User: The target is glutaredoxin from Cytophagia: MQFHPNEMFLLYNPQSSDGKKTKAMALDICSNINEVDSLNEKFGPTYWKEVITMLGVEPMALLDQSHPDFKSKVGSQTYTMTGWLDVIMHNPQLIKNPIAIFNGKAIICHQPADILKLGTPKSASKVLPHLKREE

The starting minibinder is: SRRELARQIRMMMRMLMDLLEDDPDNEEWVLRVLEYAKRRYPNNPEFKRALRAMRRFIRRVRREFRRRRQ

Co-folded model of the target and the binder:
Amino acid sequence: MQFHPNEMFLLYNPQSSDGKKTKAMALDICSNINEVDSLNEKFGPTYWKEVITMLGVEPMALLDQSHPDFKSKVGSQTYTMTGWLDVIMHNPQLIKNPIAIFNGKAIICHQPADILKLGTPKSASKVLPHLKREE
Amino acid sequence: SRRELARQIRMMMRMLMDLLEDDPDNEEWVLRVLEYAKRRYPNNPEFKRALRAMRRFIRRVRREFRRRRQ
Repeated sequence: MQFHPNEMFLLYNPQSSDGKKTKAMALDICSNINEVDSLNEKFGPTYWKEVITMLGVEPMALLDQSHPDFKSKVGSQTYTMTGWLDVIMHNPQLIKNPIAIFNGKAIICHQPADILKLGTPKSASKVLPHLKREE
Repeated sequence: SRRELARQIRMMMRMLMDLLEDDPDNEEWVLRVLEYAKRRYPNNPEFKRALRAMRRFIRRVRREFRRRRQ
């Protein structure tokens, strides 16, 4: 197993506002964070396959289809798993971020508060740790 | 552990400070996170000290923003 149970894996863009906000909230859950810059990672195909498996998604779900490079780099082709892993490895700019893995659970964060889903239910219920959208 | 929690609080506060230095418009979001943290750590001495330091920092950022507008 490549992911430690008491360490949060956090793949994010440390230069982005949303990335920084996500890390700030992640620190409420866990101080032991393995931070990975989404644009400077060099993971191999076995690592990415495990990430996809833990997320429980099809490989295309890992990719930002709204990105300007998506059409030219991916197009409408159907790929084998090996083909998808090759696309992911060579096009880090297409990979959705943040991606977080903690305590056997993996998520793609669409907003910074999504990271709190990795917190324990008992801890969340006692303190009401949820930051809801601007309300 | 108390030592681990204190470290988490300090690291979170550092990230909030960095967000304010990057863009003062992040103030509203930072204040919402601080209100959330108050509910999480209501009687934690490390959080209370860090919150006082954060409030002083926010005032400094506000002064720097006003000065740069002239």

Reply: All structures and binding changes here are computational predictions, not measurements.

User: Does M15Y+L16I+L19K+R39Q in the binder impair binding to the target?

Reply: Yes, predicted binding is severely impaired, so the starting design remains the parent. There, binder Met15 rests against target Lys20, Lys23 and Ala24, and binder Leu19 against target Lys20 and Lys21, while the other two positions only graze the target. The variant has no reliable pose. A lysine facing two lysines may be repelled, but no single substitution can be blamed.

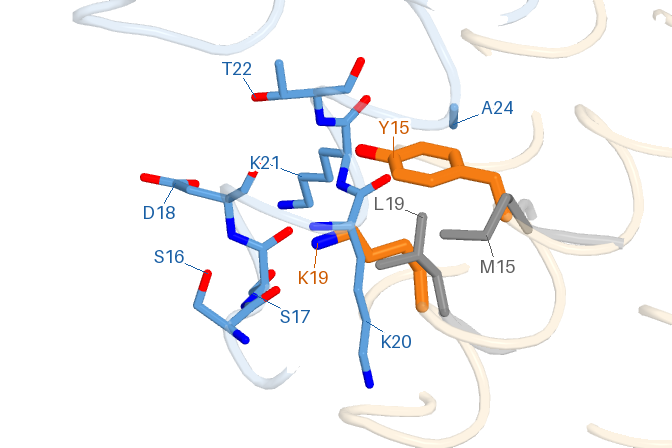
M15Y and L19K on the parent's pose near target Lys20, Lys21 and Ala24, with old side chains gray, new ones orange and target residues blue. In every panel, a dashed line is a polar contact in that particular model; the text goes by what most predictions agree on, which may be fewer bonds.

User: Say we put R32L into the binder. Gain, loss, or no real change in binding?

Reply: A predicted loss. Binder Arg32, on helix 2, only brushes target Leu131, yet the leucine variant cannot be placed with confidence. The contacts don't explain this.

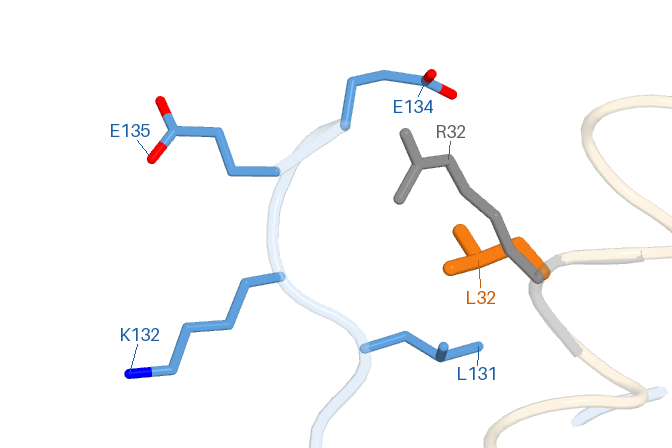
R32L on the parent's pose, near target Leu131, Glu134 and Glu135.

User: Quick question: does M11I make the binder bind better?

Reply: No, it is predicted to bind far worse. Binder Met11, on helix 1, lies against target Leu27, and with isoleucine no convincing complex emerges. Both are hydrophobic, so branching next to the backbone may be what fits poorly.

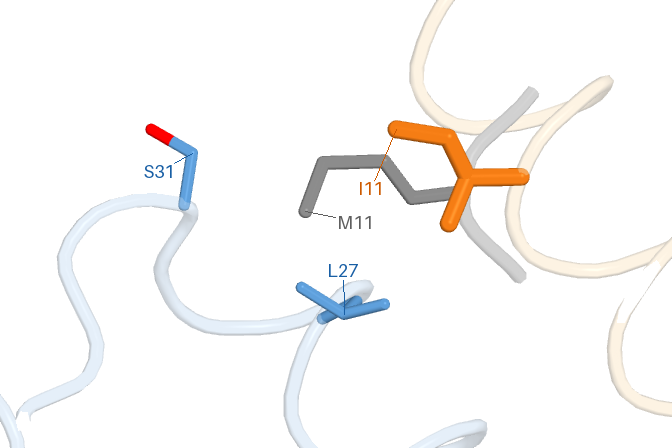
M11I beside target Leu27 and Ser31.

User: Does R40H reduce the binder's affinity?

Reply: Yes, predicted affinity drops sharply. Binder Arg40, on helix 2, forms a salt bridge with target Asp28, whereas the variant's placement is uncertain. Histidine, shorter and mostly neutral, probably cannot replace that pairing.

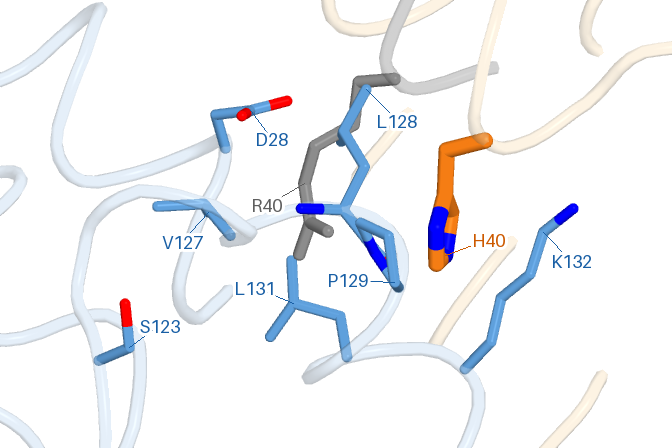
R40H with target Asp28, Pro129 and Leu131.

User: How would you characterise the impact of Q8R on the bound state?

Reply: The modelled bound state is greatly stabilised, and this design becomes the parent. Binder Gln8, on helix 1, hydrogen-bonds to the backbone of target Leu27 and touches Cys30 and Ser31. Arginine keeps all that and adds a bond to the backbone of target Asp28. Its long reach and multiple donors plausibly suit the carbonyls exposed where this target helix ends.

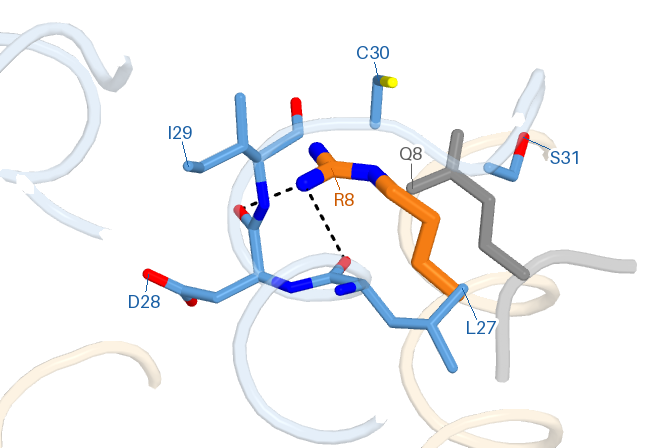
Q8R beside target Leu27, Asp28, Cys30 and Ser31.

User: Does L19E impair binding of this new parent?

Reply: Yes, computed binding is badly impaired. Binder Leu19 sits against target Lys20 and Lys21, and glutamate yields no dependable pose despite its complementary charge. Leucine likely covers the lysines' hydrocarbon stems, a job that suits a charged group poorly.

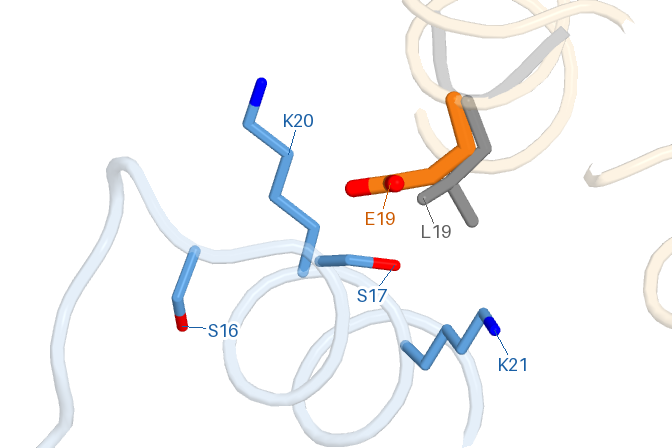
L19E on the parent's pose, near target Lys20 and Lys21.

User: Say we introduce M12Y. Gain, loss, or no real change?

Reply: A large predicted loss. Binder Met12 nestles against target Leu27 and Asp28, and tyrosine leaves the complex unresolved. A rigid ring may not fit where a flexible chain does.

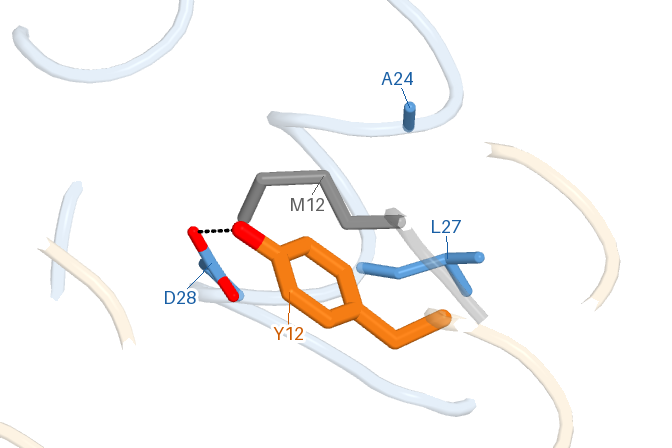
M12Y among target Ala24, Leu27 and Asp28.

User: Does R8K make the binder bind better?

Reply: No, it is expected to bind much worse. Binder Arg8 bonds to the backbone of target Leu27 and Asp28, while the lysine variant has no clear docking position. Positive charge alone seems insufficient without arginine's forked tip.

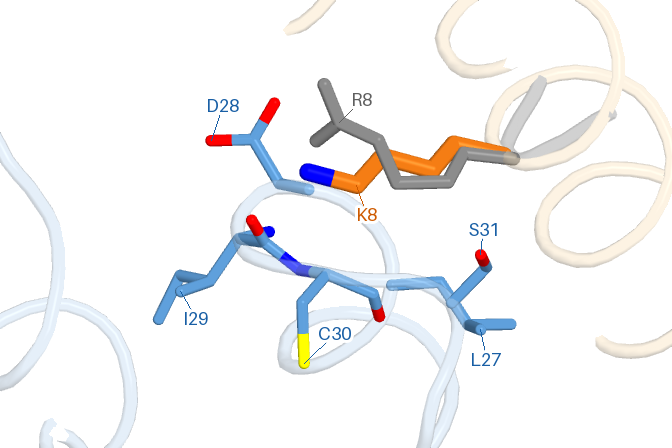
R8K on the parent's pose, near target Leu27 through Ser31.

User: Does R8L reduce affinity for the target?

Reply: Yes, modelled affinity falls steeply. Binder Arg8 both touches target Cys30 and Ser31 and bonds to the nearby backbone. Leucine's side chain cannot donate hydrogen bonds, which may be why no trustworthy pose appears.

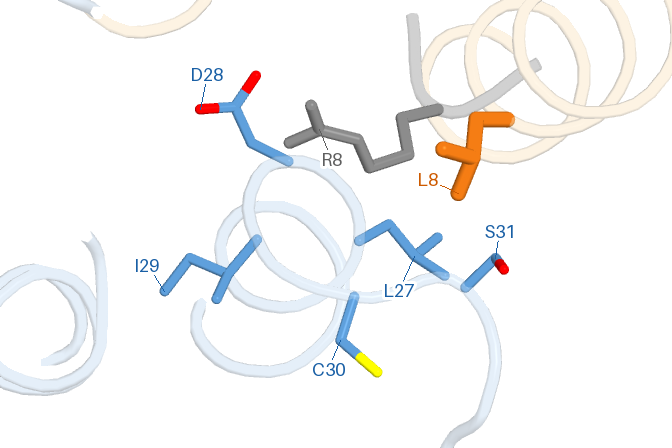
R8L beside target Leu27, Asp28 and Cys30.

User: What does E4D+R8F+R40N+Y41Q do to the bound state?

Reply: The predicted bound state is strongly destabilised. In the parent, binder Glu4 only skims target Ser31, but binder Arg8, Arg40 and the loop residue Tyr41 all engage target Asp28. The variant cannot be positioned reliably. Disrupting that network is a likely cause, though the substitutions' shares are unknown.

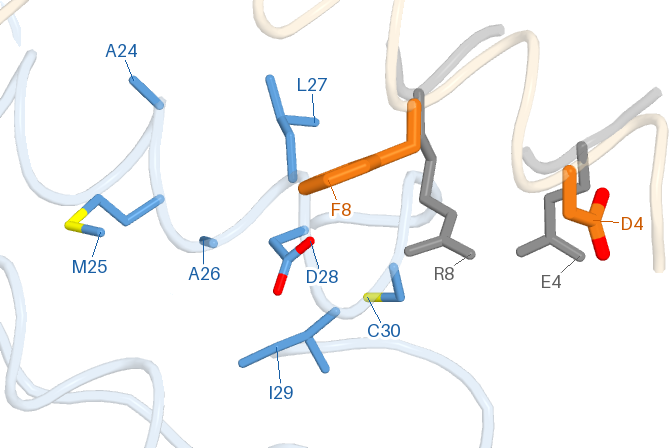
R8F and E4D on the parent's pose, near target Leu27, Asp28 and Cys30.

User: Does R8E reduce binding to the target?

Reply: Yes, it greatly reduces predicted binding. Glutamate puts a negative charge where binder Arg8 donates hydrogen bonds to target backbone oxygens, and no credible complex results. As with lysine and leucine, losing arginine's bonding geometry probably matters.

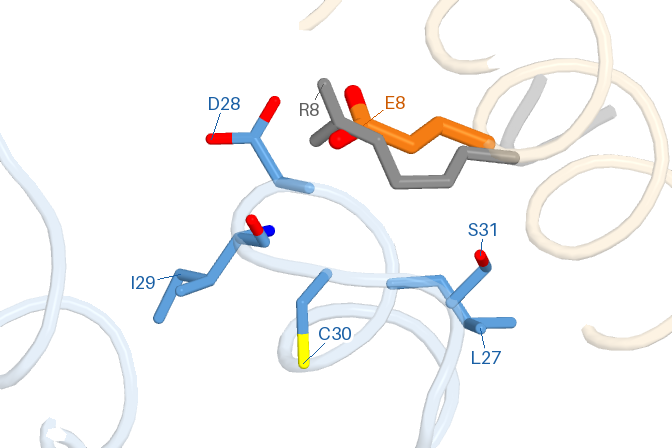
R8E on the parent's pose, near target Leu27, Asp28 and Ile29.

User: Does E4Q+M12Y+W29Q+Y36K impair binding?

Reply: Yes, modelled binding is heavily impaired. In the parent, binder Trp29 covers target Lys21 and Met25, and binder Tyr36 hydrogen-bonds to target Asp28 and touches Leu116. The variant's contacts are too uncertain to read. M12Y is already very damaging alone, so this says little about the other substitutions.

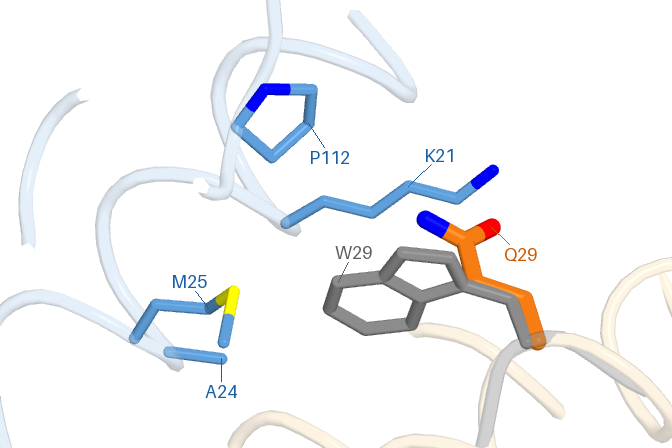
W29Q on the parent's pose, near target Lys21, Met25 and Pro112.

User: Say we make M11L+M12R+L16F+V33A. Gain, loss, or no real change?

Reply: No real change is predicted, so the parent still carries only Q8R. Binder Leu11 keeps the contact with target Leu27, binder Arg12 adds a salt bridge to target Asp28, and binder Phe16 settles against target Ala24, which leucine hardly reaches. Position 33 makes no steady contact either way. Elsewhere, binder Asn26 gains a hydrogen bond to target Ser17, while binder Arg8 loses its bond to target Leu27. Gains and losses may cancel.

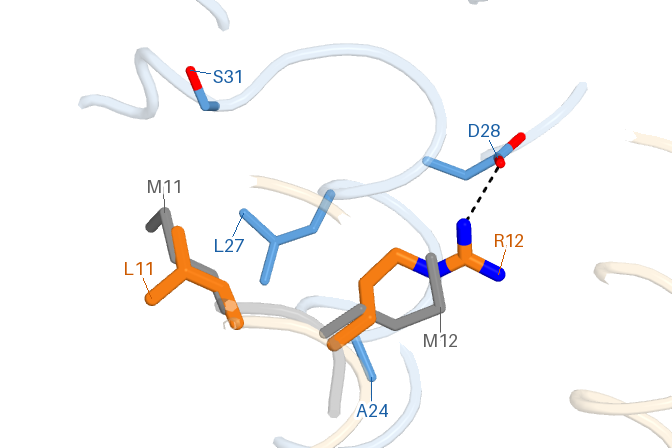
M12R and M11L beside target Ala24, Leu27 and Asp28.

User: Does R7Q+L16V+D22I+Y41V make it bind better?

Reply: No, computed binding is far worse. The parent has hydrogen bonds from binder Arg7 to target Ser31 and binder Tyr41 to target Asp28, plus a salt bridge from binder Asp22 to target Lys20. The variant finds no well-defined pose, possibly because it gives up these polar contacts, but none is tested alone.

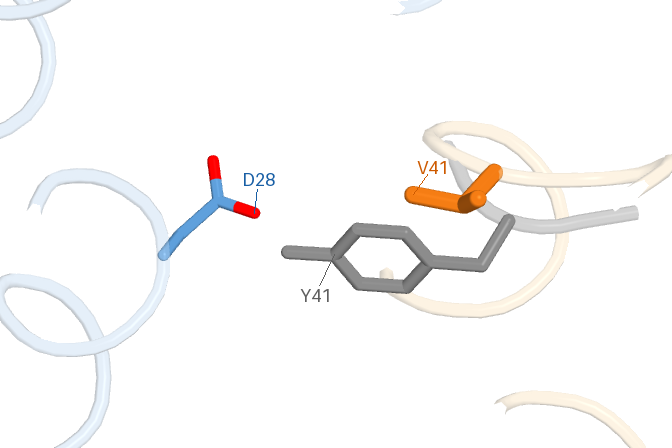
Y41V on the parent's pose, near target Asp28.

User: Does M15E reduce the binder's affinity?

Reply: No, predicted affinity increases, and M15E joins Q8R in the parent. Binder Met15 lies against target Lys20, Lys23 and Ala24. Glutamate keeps the latter two contacts and forms a salt bridge with Lys23, the probable source of the gain. Binder Met11 also picks up target Ser31, while binder Arg8 loses its bond to the backbone of target Leu27.

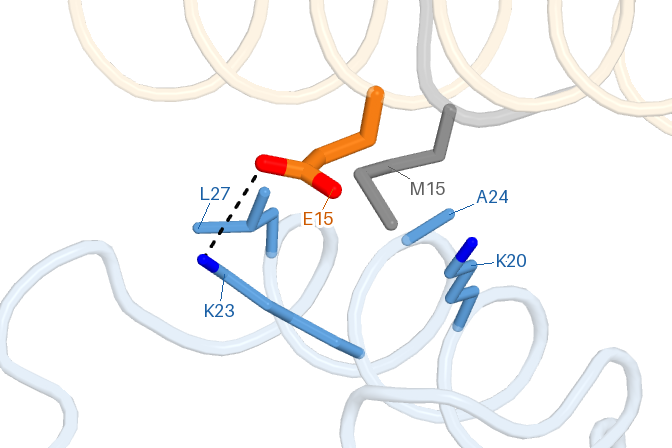
M15E among target Lys20, Lys23 and Ala24.

User: How would you characterise the impact of L5V+M11L+L16F+A37L on the bound state?

Reply: The modelled bound state is stabilised, and all four substitutions carry forward. Binder Phe16 makes fuller contact with target Ala24 than leucine does, and binder Leu11 keeps target Leu27 but lets go of Ser31. Binder Leu37 just reaches target Asp28, and position 5 still has no steady contact. Binder Arg8 trades its contacts with target Cys30 and Ser31 for a hydrogen bond to the Ile29 backbone. Better coverage of the small alanine may help, but M11L and L16F also appear in a design that shows no gain, so credit stays with the combination.

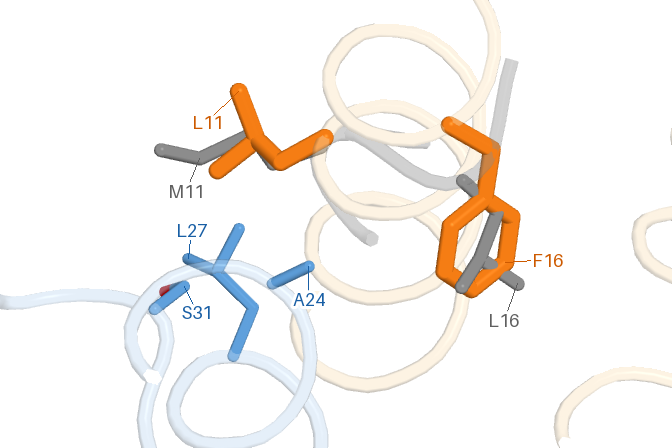
M11L and L16F beside target Ala24, Leu27 and Ser31.

User: Which design is best overall?

Reply: L5V+Q8R+M11L+M15E+L16F+A37L, which has a confidently modelled interface and is predicted to bind far better than the start: SRREVARRIRLMMREFMDLLEDDPDNEEWVLRVLEYLKRRYPNNPEFKRALRAMRRFIRRVRREFRRRRQ

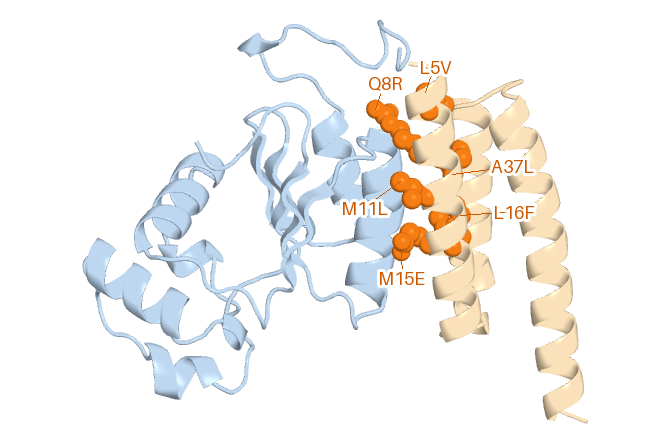
The whole final complex, with the target pale blue, the binder pale orange and side chains that differ from the start as orange spheres.

User: What does this target want from a binder?

Reply: The predictions favor arginine at binder position 8, bonding to the target backbone around Asp28 and Ile29. They also favor keeping binder Arg40 paired with target Asp28, alongside hydrogen bonds from binder Tyr36 and Tyr41.

Over target Ala24 and Leu27, they favor hydrophobic binder side chains: methionine or leucine at 11, methionine at 12 and, in combination, phenylalanine at 16. The target's lysines call for both charge and nonpolar cover. Binder Glu15 and Asp22 pair with target Lys23 and Lys20, while binder Leu19 and Trp29 lie against target Lys21. The evidence is weaker for binder positions 22, 29, 36 and 41, which change only in groups.

The predictions disfavor lysine, leucine or glutamate at binder position 8, isoleucine at 11, tyrosine at 12, a charge at 19, leucine at 32 and histidine at 40.